Student: The target is a bacterial HxlR-family transcriptional regulator: MEKYRSRCAINLAVEVFGDKWSLIIIRDMMFGGKRHFRELLQSDEKISSNILTDRLNMLEREGVISKDSDPEHKQKIIYRLTQKGIDLLPIIIQAVIWSFKYMPFDPEVNRHAKMIVEGGPEVLETVMQQLRKEHLKN

The starting antibody Fv is: VH: EVQLVESGGGLVQPGGSLRLSCAASGLTLLIPPMSWVRQAPGKGLEWVSVFTIFEPPQNADSVKGRFTISRDNSKNTLYLQMNSLRAEDTAVYYCARLRSLGRLDVWGQGTTVTVSS VL: DIQMTQSPSSLSASVGDRVTITCRASQSDGDTLNWYQQKPGKAPKLLIYADDTLQSGVPSRFSGSGSGTDFTLTISSLQPEDFAIYYCQESNLSTYVTTFGPGTKVDIK

Structure prediction before any mutation:
Amino acid sequence: MEKYRSRCAINLAVEVFGDKWSLIIIRDMMFGGKRHFRELLQSDEKISSNILTDRLNMLEREGVISKDSDPEHKQKIIYRLTQKGIDLLPIIIQAVIWSFKYMPFDPEVNRHAKMIVEGGPEVLETVMQQLRKEHLKN
Amino acid sequence: EVQLVESGGGLVQPGGSLRLSCAASGLTLLIPPMSWVRQAPGKGLEWVSVFTIFEPPQNADSVKGRFTISRDNSKNTLYLQMNSLRAEDTAVYYCARLRSLGRLDVWGQGTTVTVSS
Amino acid sequence: DIQMTQSPSSLSASVGDRVTITCRASQSDGDTLNWYQQKPGKAPKLLIYADDTLQSGVPSRFSGSGSGTDFTLTISSLQPEDFAIYYCQESNLSTYVTTFGPGTKVDIK
């Protein structure tokens, strides 16, 4: 049985983050500082607990996130981005650029995202380094 | 090590304006949620404002319409613009980093604002 | 808006005493509760987050408990450096709107 529908690089990416929820979860971990199921459940897009559970399990299986579990306290399960997950940041930035060009974005909601985008490669690398510091174990 | 240093406090008359700064070291302010918290003389802690990247800023009702949180990425500095100041705004103002589960784990030393005739 | 109360507003205790401080929230909507210590002229310091999790570097004599609307900070054996004001705090996990309790002062008897 094939794990992926095809080995096309576009399809491989789509199978990991081509749904409506996976990049929203990653956004909230990168920019919202969210690490726990309770926090991730509070997305503006109103993800259900069943969908969140399924997506977190898939993202962990794909090596995008990792978790440390506390079997006595579910809210103490901590999710972190891996290096593979952090490498999604440039993709997310390009999605934001596309949305700024074609979509009815809210300028107030996005003013600080615009500053990251306009900061170019140097700002992007600074954000990448901070994500590594916050998420990767030393 | 992450450090936050507030500045810009001082004496100002009612109706005046003041801009507080929070300079960070050991942390880029591009990502983390950040908060301003104040403490009037002899009183408890009062949350003032929170900044996040992809959400509208949130302000306490007591300062809504008068205070604006913002950030200058080139200086790695968070700001609190305070307009239409009142005597009850007299306080020590702290900036703090907000982490998962709503905890404020790093605080600056505070800067003092006195609003007095 | 969530209203927070703390009890007692102040207490006097001796070194070695067990001290209990309570915090009550007006609503129970799954938000977590955090505890801070503040010494005179200093910024607050995080002690406990997520109701009962000890912040790194905080002595094990501090513990948190509770759920729903009622929460407790306990100092099992009070030390001279523990004389301070203690605040509870909650945040809305969607908006990060934050509320502090009024504080509990712990003095040397």
């Amino acid at each position: 049985m094939e794990k992926y529908r095809s080995r096309c690089a576009i399809n491989l990416a789509v199978e990991v983050f081509g749904d409506k929820w996976s990049l929203i979860i990653i956004r909230d971990m990168m920019f919202g500082g969210k690490r726990h199921f309770r926090e991730l459940l509070q997305s503006d897009e109103k993800i259900s607990s069943n969908i969140l559970t399924d997506r977190l399990n898939m993202l962990e299986r794909e090596g995008v996130i990792s978790k440390d579990s506390d079997p006595e306290h579910k809210q103490k399960i901590i999710y972190r981005l891996t290096q593979k997950g952090i490498d999604l940041l440039p993709i997310i930035i390009q999605a934001v650029i596309w949305s700024f060009k074609y979509m009815p974005f809210d300028p107030e909601v996005n003013r600080h995202a615009k500053m990251i985008v306009e900061g170019g490669p140097e700002v992007l690398e600074t954000v990448m380094q901070q994500l590594r510091k916050e998420h990767l174990k030393n | 090590e992450v450090q936050l240093v507030e500045s810009g406090g001082g004496l100002v008359q009612p109706g005046g304006s003041l801009r507080l700064s929070c300079a960070a070291s050991g942390l880029t302010l591009l990502i983390p949620p950040m908060s301003w918290v104040r403490q009037a003389p002899g009183k408890g802690l009062e949350w003032v404002s929170v900044f996040t990247i992809f959400e509208p800023p949130q302000n306490a009702d007591s300062v809504k319409g008068r205070f604006t949180i913002s950030r200058d990425n080139s200086k790695n500095t968070l700001y609190l613009q305070m307009n239409s100041l009142r005597a009850e705004d007299t306080a020590v103002y702290y900036c703090a980093r907000l982490r998962s589960l709503g905890r404020l784990d790093v605080w600056g030393q505070g800067t003092t604002v006195t609003v007095s005739s | 808006d969530i209203q927070m109360t703390q009890s007692p507003s102040s207490l006097s205790a001796s070194v070695g005493d067990r001290v209990t401080i309570t915090c009550r929230a007006s609503q129970s909507d799954g938000d977590t509760l955090n505890w801070y210590q503040q010494k005179p002229g200093k910024a607050p310091k995080l002690l406990i987050y997520a109701d009962d999790t000890l912040q790194s570097g905080v002595p094990s004599r501090f513990s948190g408990s509770g759920s729903g609307t009622d929460f407790t900070l306990t100092i099992s054996s009070l030390q001279p450096e523990d004389f301070a004001i203690y605040y509870c705090q909650e945040s809305n996990l969607s908006t990060y709107v934050t509320t502090f309790g009024p504080g509990t002062k712990v003095d040397i008897k």

Tutor: All structures and outcomes here are computed predictions, not experimental measurements.

Student: I number each chain sequentially, with H: and L: marking the binder's heavy and light chains and target residues left unprefixed. What does H:E55Q do?

Tutor: It is predicted to strengthen binding and becomes the current lead. In CDR-H2, the glutamate sits near the similarly charged D44. Glutamine hydrogen bonds to D44 instead, probably relieving repulsion.

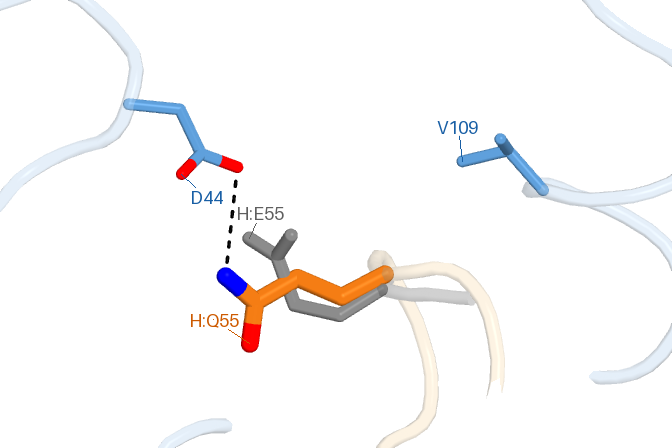
H:E55Q is shown near D44 and V109, with the old side chain gray, the new one orange and target residues blue. These views use one predicted model apiece and draw its polar contacts as dashes; the description keeps to bonds found in a majority of the models.

Student: What about H:L101D?

Tutor: That is expected to hurt badly. This CDR-H3 leucine rests against H36 and E39, with a backbone hydrogen bond to E39. With aspartate, the binder cannot be placed reliably. Perhaps such a short side chain sacrifices packing while bringing negative charge close to E39.

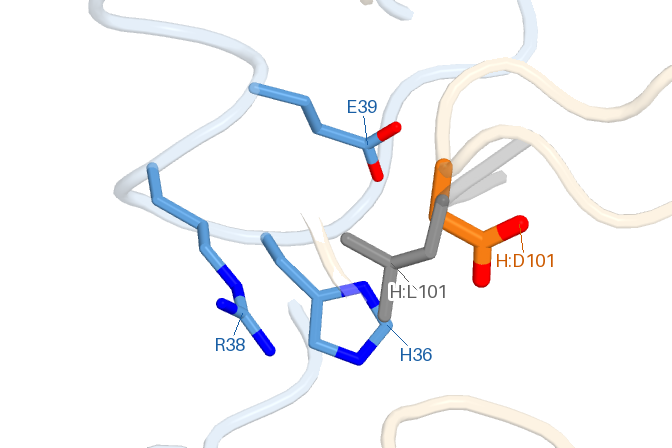
H:L101D is overlaid on the earlier design's pose beside H36, R38 and E39.

Student: And H:T28L with H:R99K?

Tutor: The pair is predicted to be harmless but no better, so the current lead stays. In CDR-H1, H:28 trades contacts with T126 and Q130 for V127, while H:99 loses a faint contact with G33. H:L30 and H:I31 also shed some packing, apparently without net cost.

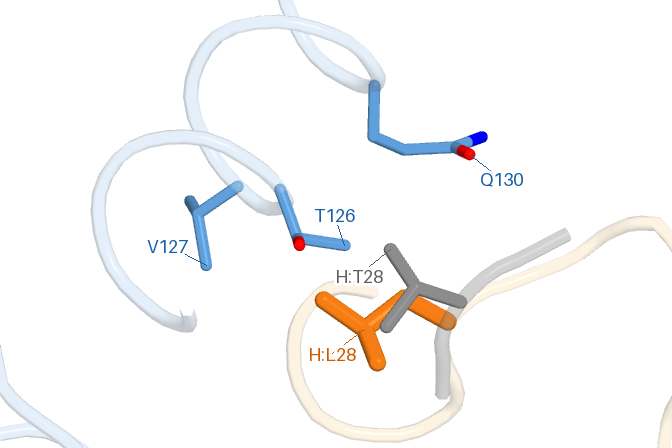
H:T28L is shown with T126, V127 and Q130.

Student: How does a candidate with H:L27P and L:G30R fare?

Tutor: It is predicted to weaken binding. The proline meets K133 where leucine grazed Q130 and E134, and the arginine finds no lasting partner. Elsewhere, H:L30 loses V123, H:I31 loses Q130 and H:I53 loses F31. Proline may distort CDR-H1, but either substitution could be responsible.

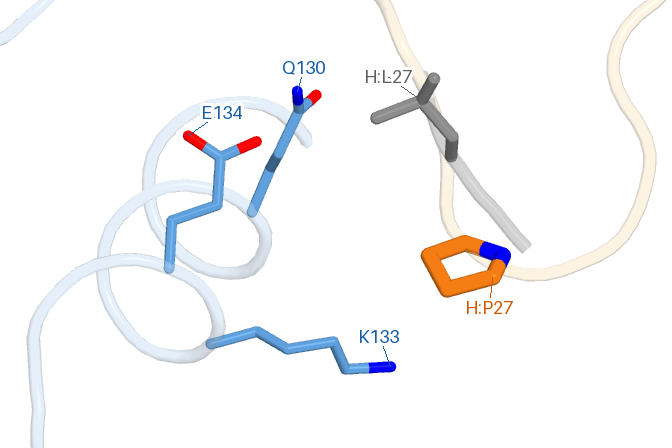
H:L27P appears beside Q130, K133 and E134.

Student: What happens with H:L27Y, H:L30D and L:D52Q?

Tutor: They are expected to reduce affinity sharply, and no reliable complex emerges. In the current lead, H:L27 and L:D52 make little contact, whereas H:L30 nestles among I116, V123, T126 and V127. Putting a charge into that largely hydrophobic patch is a plausible cause, though it is not isolated.

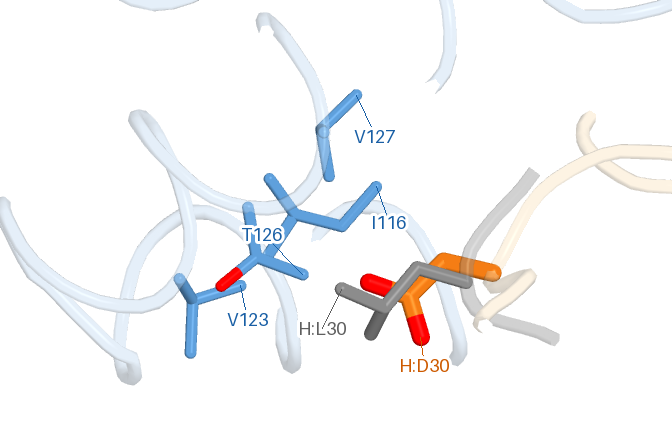
H:L30D is shown among I116, V123, T126 and V127.

Student: And L:D51E with L:S94K?

Tutor: This candidate is predicted to boost binding, and both substitutions carry forward. In CDR-L2, aspartate only brushes R38, while the longer glutamate forms a salt bridge with it. In CDR-L3, lysine keeps serine's contact with Q42 and extends to D44, whose charge may suit it.

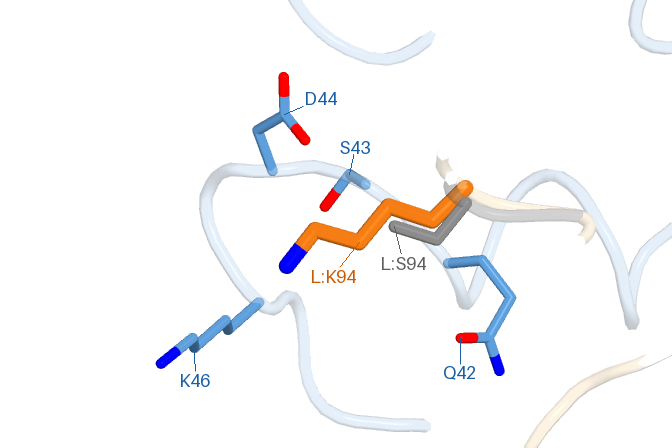
L:S94K is shown with Q42, S43, D44 and K46.

Student: What about H:I53L with H:L101E?

Tutor: Together they are expected to enhance affinity, and they join the current lead. H:L53 keeps F31, H112 and I116 and adds A113. H:E101 retains leucine's contacts with H36 and E39, adding a hydrogen bond to H36 and a salt bridge to R38. L:T32 also gains a hydrogen bond to R38. Glutamate is one carbon longer than aspartate, so it may reach partners that offset the nearby negative charge of E39. Neither substitution can take sole credit.

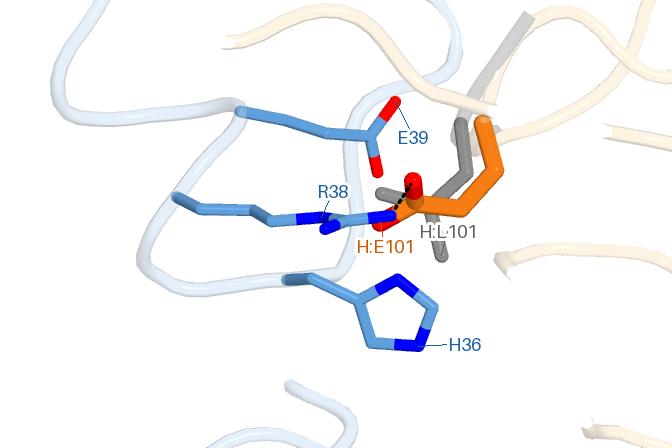
H:L101E appears with H36, R38 and E39.

Student: What does L:S91A do?

Tutor: Binding is predicted to stay about the same, and the substitution is not kept. Neither side chain at this CDR-L3 position consistently touches the target.

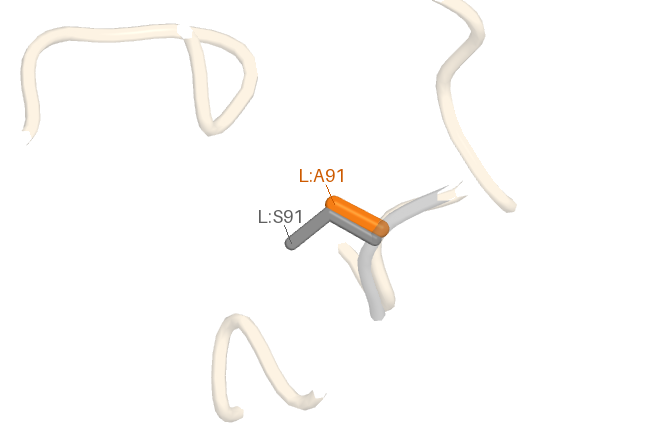
L:S91A is shown with no target residue close enough to draw.

Student: How about H:L27F, H:P33A and L:Y96I?

Tutor: That combination is predicted to be harmful. H:27 remains peripheral, but two contacts with G32 disappear: the packing of H:P33 and the hydrogen bond from L:Y96 to its backbone. Isoleucine has no hydroxyl to replace tyrosine's. Some packing against F31, V96 and A113 also goes, so the cost may be shared.

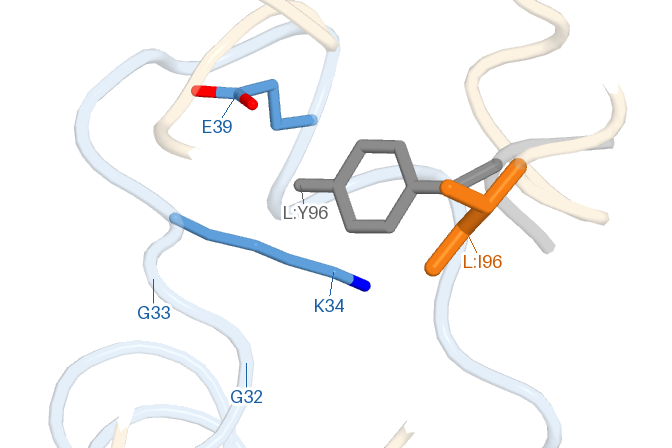
L:Y96I is shown near G32, G33, K34 and E39.

Student: And H:T28I, H:T52L and H:L53M?

Tutor: These are predicted to diminish binding. H:28 keeps its packing but loses its backbone hydrogen bond to Q130, H:52 stays marginal, and methionine at H:53 gives up A113. H:F54 also loses V96, and L:Y96 its bond to G32. The altered CDR-H2 side chains may fit less snugly.

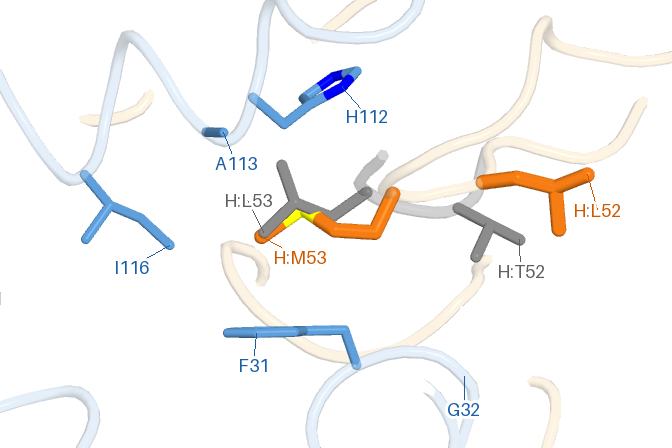
H:L53M and H:T52L appear with F31, G32, H112, A113 and I116.

Student: What if H:T28L comes with L:T32V?

Tutor: This pairing is expected to hurt. H:L28 lies against T126 and V127 and retains the backbone bond to Q130. In CDR-L1, valine still touches R38 but lacks threonine's hydroxyl for hydrogen bonding. Since H:T28L appears in an earlier neutral candidate, that missing bond is the likelier cause.

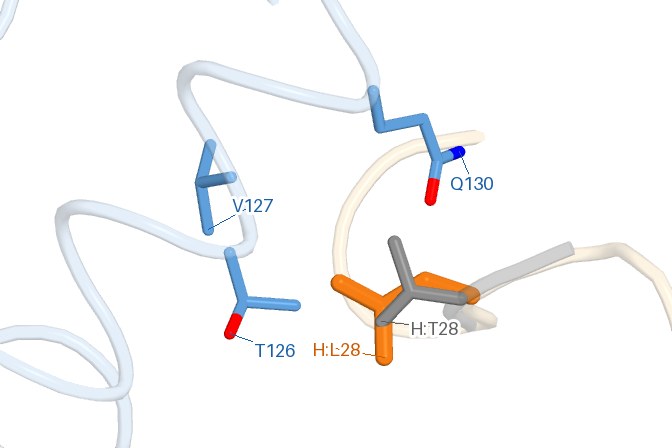
H:T28L is drawn beside T126, V127 and Q130.

Student: How do H:G26D and H:I31F fare?

Tutor: They are expected to leave affinity essentially unchanged, so the current lead stands. H:D26 makes a backbone hydrogen bond to K133, and phenylalanine adds M30 to isoleucine's contacts with F31, V127, Q130 and L131. H:T28 loses its bond to Q130, possibly cancelling those gains.

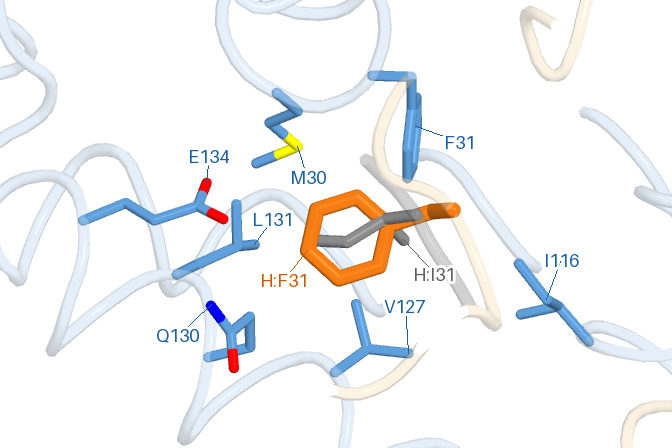
H:I31F is shown among M30, F31, I116, V127, Q130, L131 and E134.

Student: And H:F51W with L:L93V?

Tutor: That candidate is predicted to weaken binding greatly. Tryptophan stays against H112 and adds a hydrogen bond to it. The smaller valine keeps Q42 but exchanges R38 for E39. Elsewhere, H:I31 loses Q130 and L:K94 gains a salt bridge to D44. These mixed changes do not explain so large a drop.

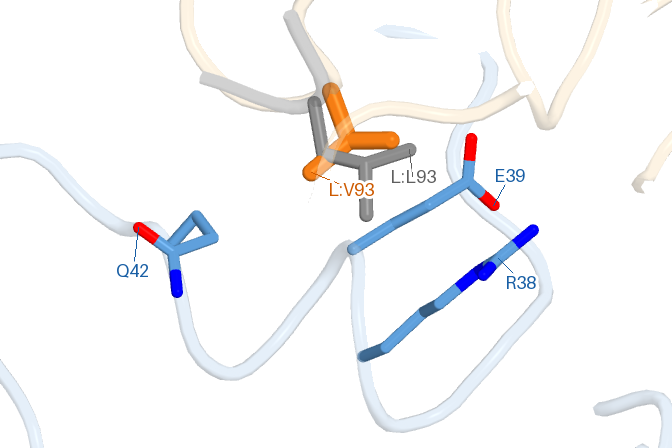
L:L93V appears with R38, E39 and Q42.

Student: What about H:T28L, H:P32T and H:T52V?

Tutor: The trio is predicted to be helpful and enters the current lead. Leucine gives up the backbone bond to Q130 but covers V127 as well as T126 and Q130. H:T32 grazes E134 where proline had no stable contact, and H:V52, like threonine, just brushes F31 and G32. Meanwhile, H:L30 loses V127 and H:L53 loses I116. Replacing proline might let CDR-H1 settle differently, but the contacts give no clear explanation.

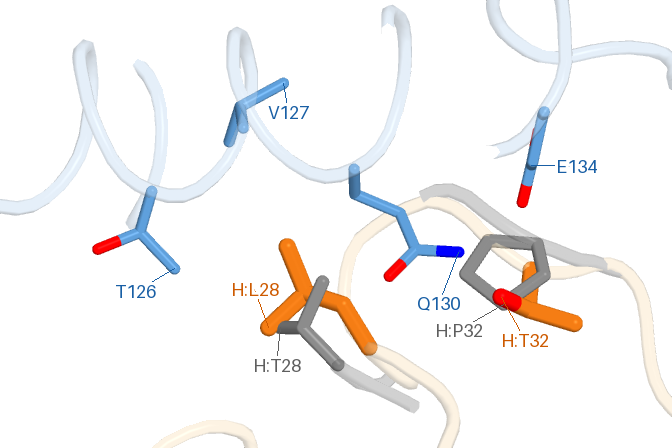
H:T28L and H:P32T are shown with T126, V127, Q130 and E134.

Student: What follows from H:E101K with L:T53R?

Tutor: They are expected to reduce affinity. Lysine still lies against H36 and E39 but loses the H36 hydrogen bond and R38 salt bridge, and L:T32 also loses its bond to R38. At L:53, threonine touches H73 and hydrogen bonds to K76, whereas arginine brings a like charge beside K76. This basic surface probably disfavors extra positive charge.

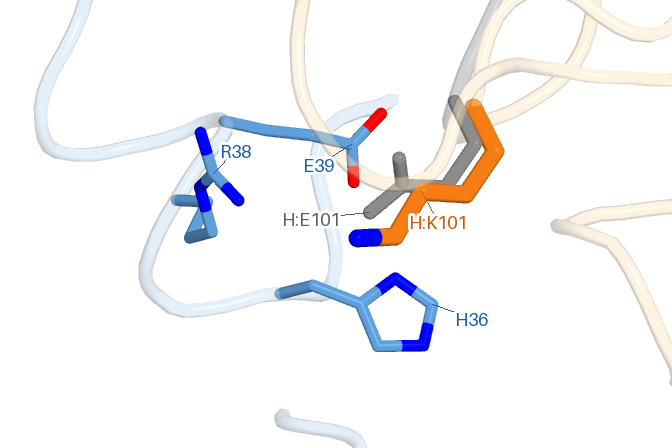
H:E101K is shown beside H36, R38 and E39.

Student: And H:L30I?

Tutor: It is predicted to be harmless, without a gain, and is not kept. Both isomers rest against M115 and I116, suggesting that either hydrophobic shape fits.

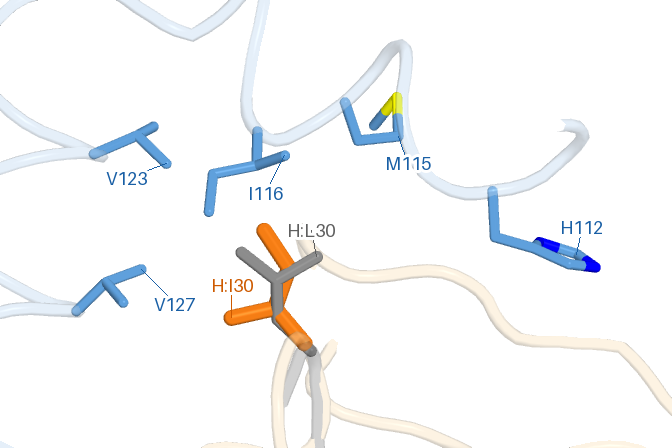
H:L30I appears with H112, M115, I116, V123 and V127.

Student: Which design is best overall?

Tutor: The current lead, carrying H:T28L, H:P32T, H:T52V, H:I53L, H:E55Q, H:L101E, L:D51E and L:S94K. Together these are predicted to strengthen binding greatly over the start.

Its sequence is: VH: EVQLVESGGGLVQPGGSLRLSCAASGLLLLITPMSWVRQAPGKGLEWVSVFVLFQPPQNADSVKGRFTISRDNSKNTLYLQMNSLRAEDTAVYYCARLRSEGRLDVWGQGTTVTVSS VL: DIQMTQSPSSLSASVGDRVTITCRASQSDGDTLNWYQQKPGKAPKLLIYAEDTLQSGVPSRFSGSGSGTDFTLTISSLQPEDFAIYYCQESNLKTYVTTFGPGTKVDIK

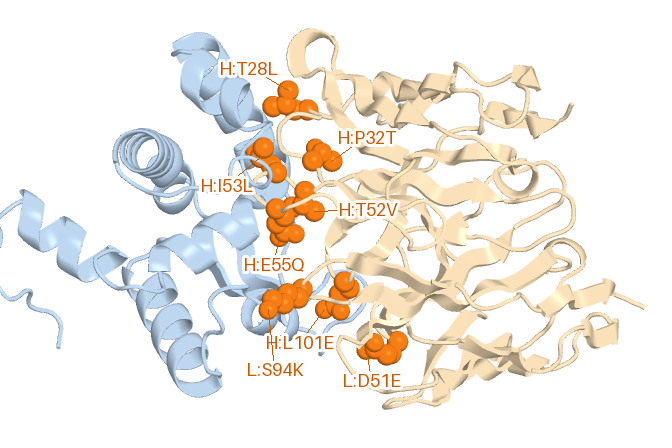
The final complex is shown with the target pale blue, the binder pale orange and side chains that differ from the start as orange spheres.

Student: So what does this target want from a binder?

Tutor: The predictions favor hydrophobic side chains over F31 and the helical surface from H112 to L131. That means leucine at H:28 and H:53, leucine or isoleucine at H:30, isoleucine or perhaps phenylalanine at H:31, and phenylalanines retained at H:51 and H:54.

Around R38, they favor glutamates at H:101 and L:51, a hydrogen-bonding threonine at L:32 and leucine at L:93. L:D52 and L:T53 engage K76, while H:P33 and L:Y96 are best retained near G32. Beside D44, they favor neutral glutamine at H:55 and lysine at L:94.

They disfavor aspartate at H:30 or H:101, negative charge at H:55, positive charge facing R38 or K76, and H:F51W combined with L:L93V. Because most substitutions come in groups, these preferences are firmer for the combinations than for any single residue.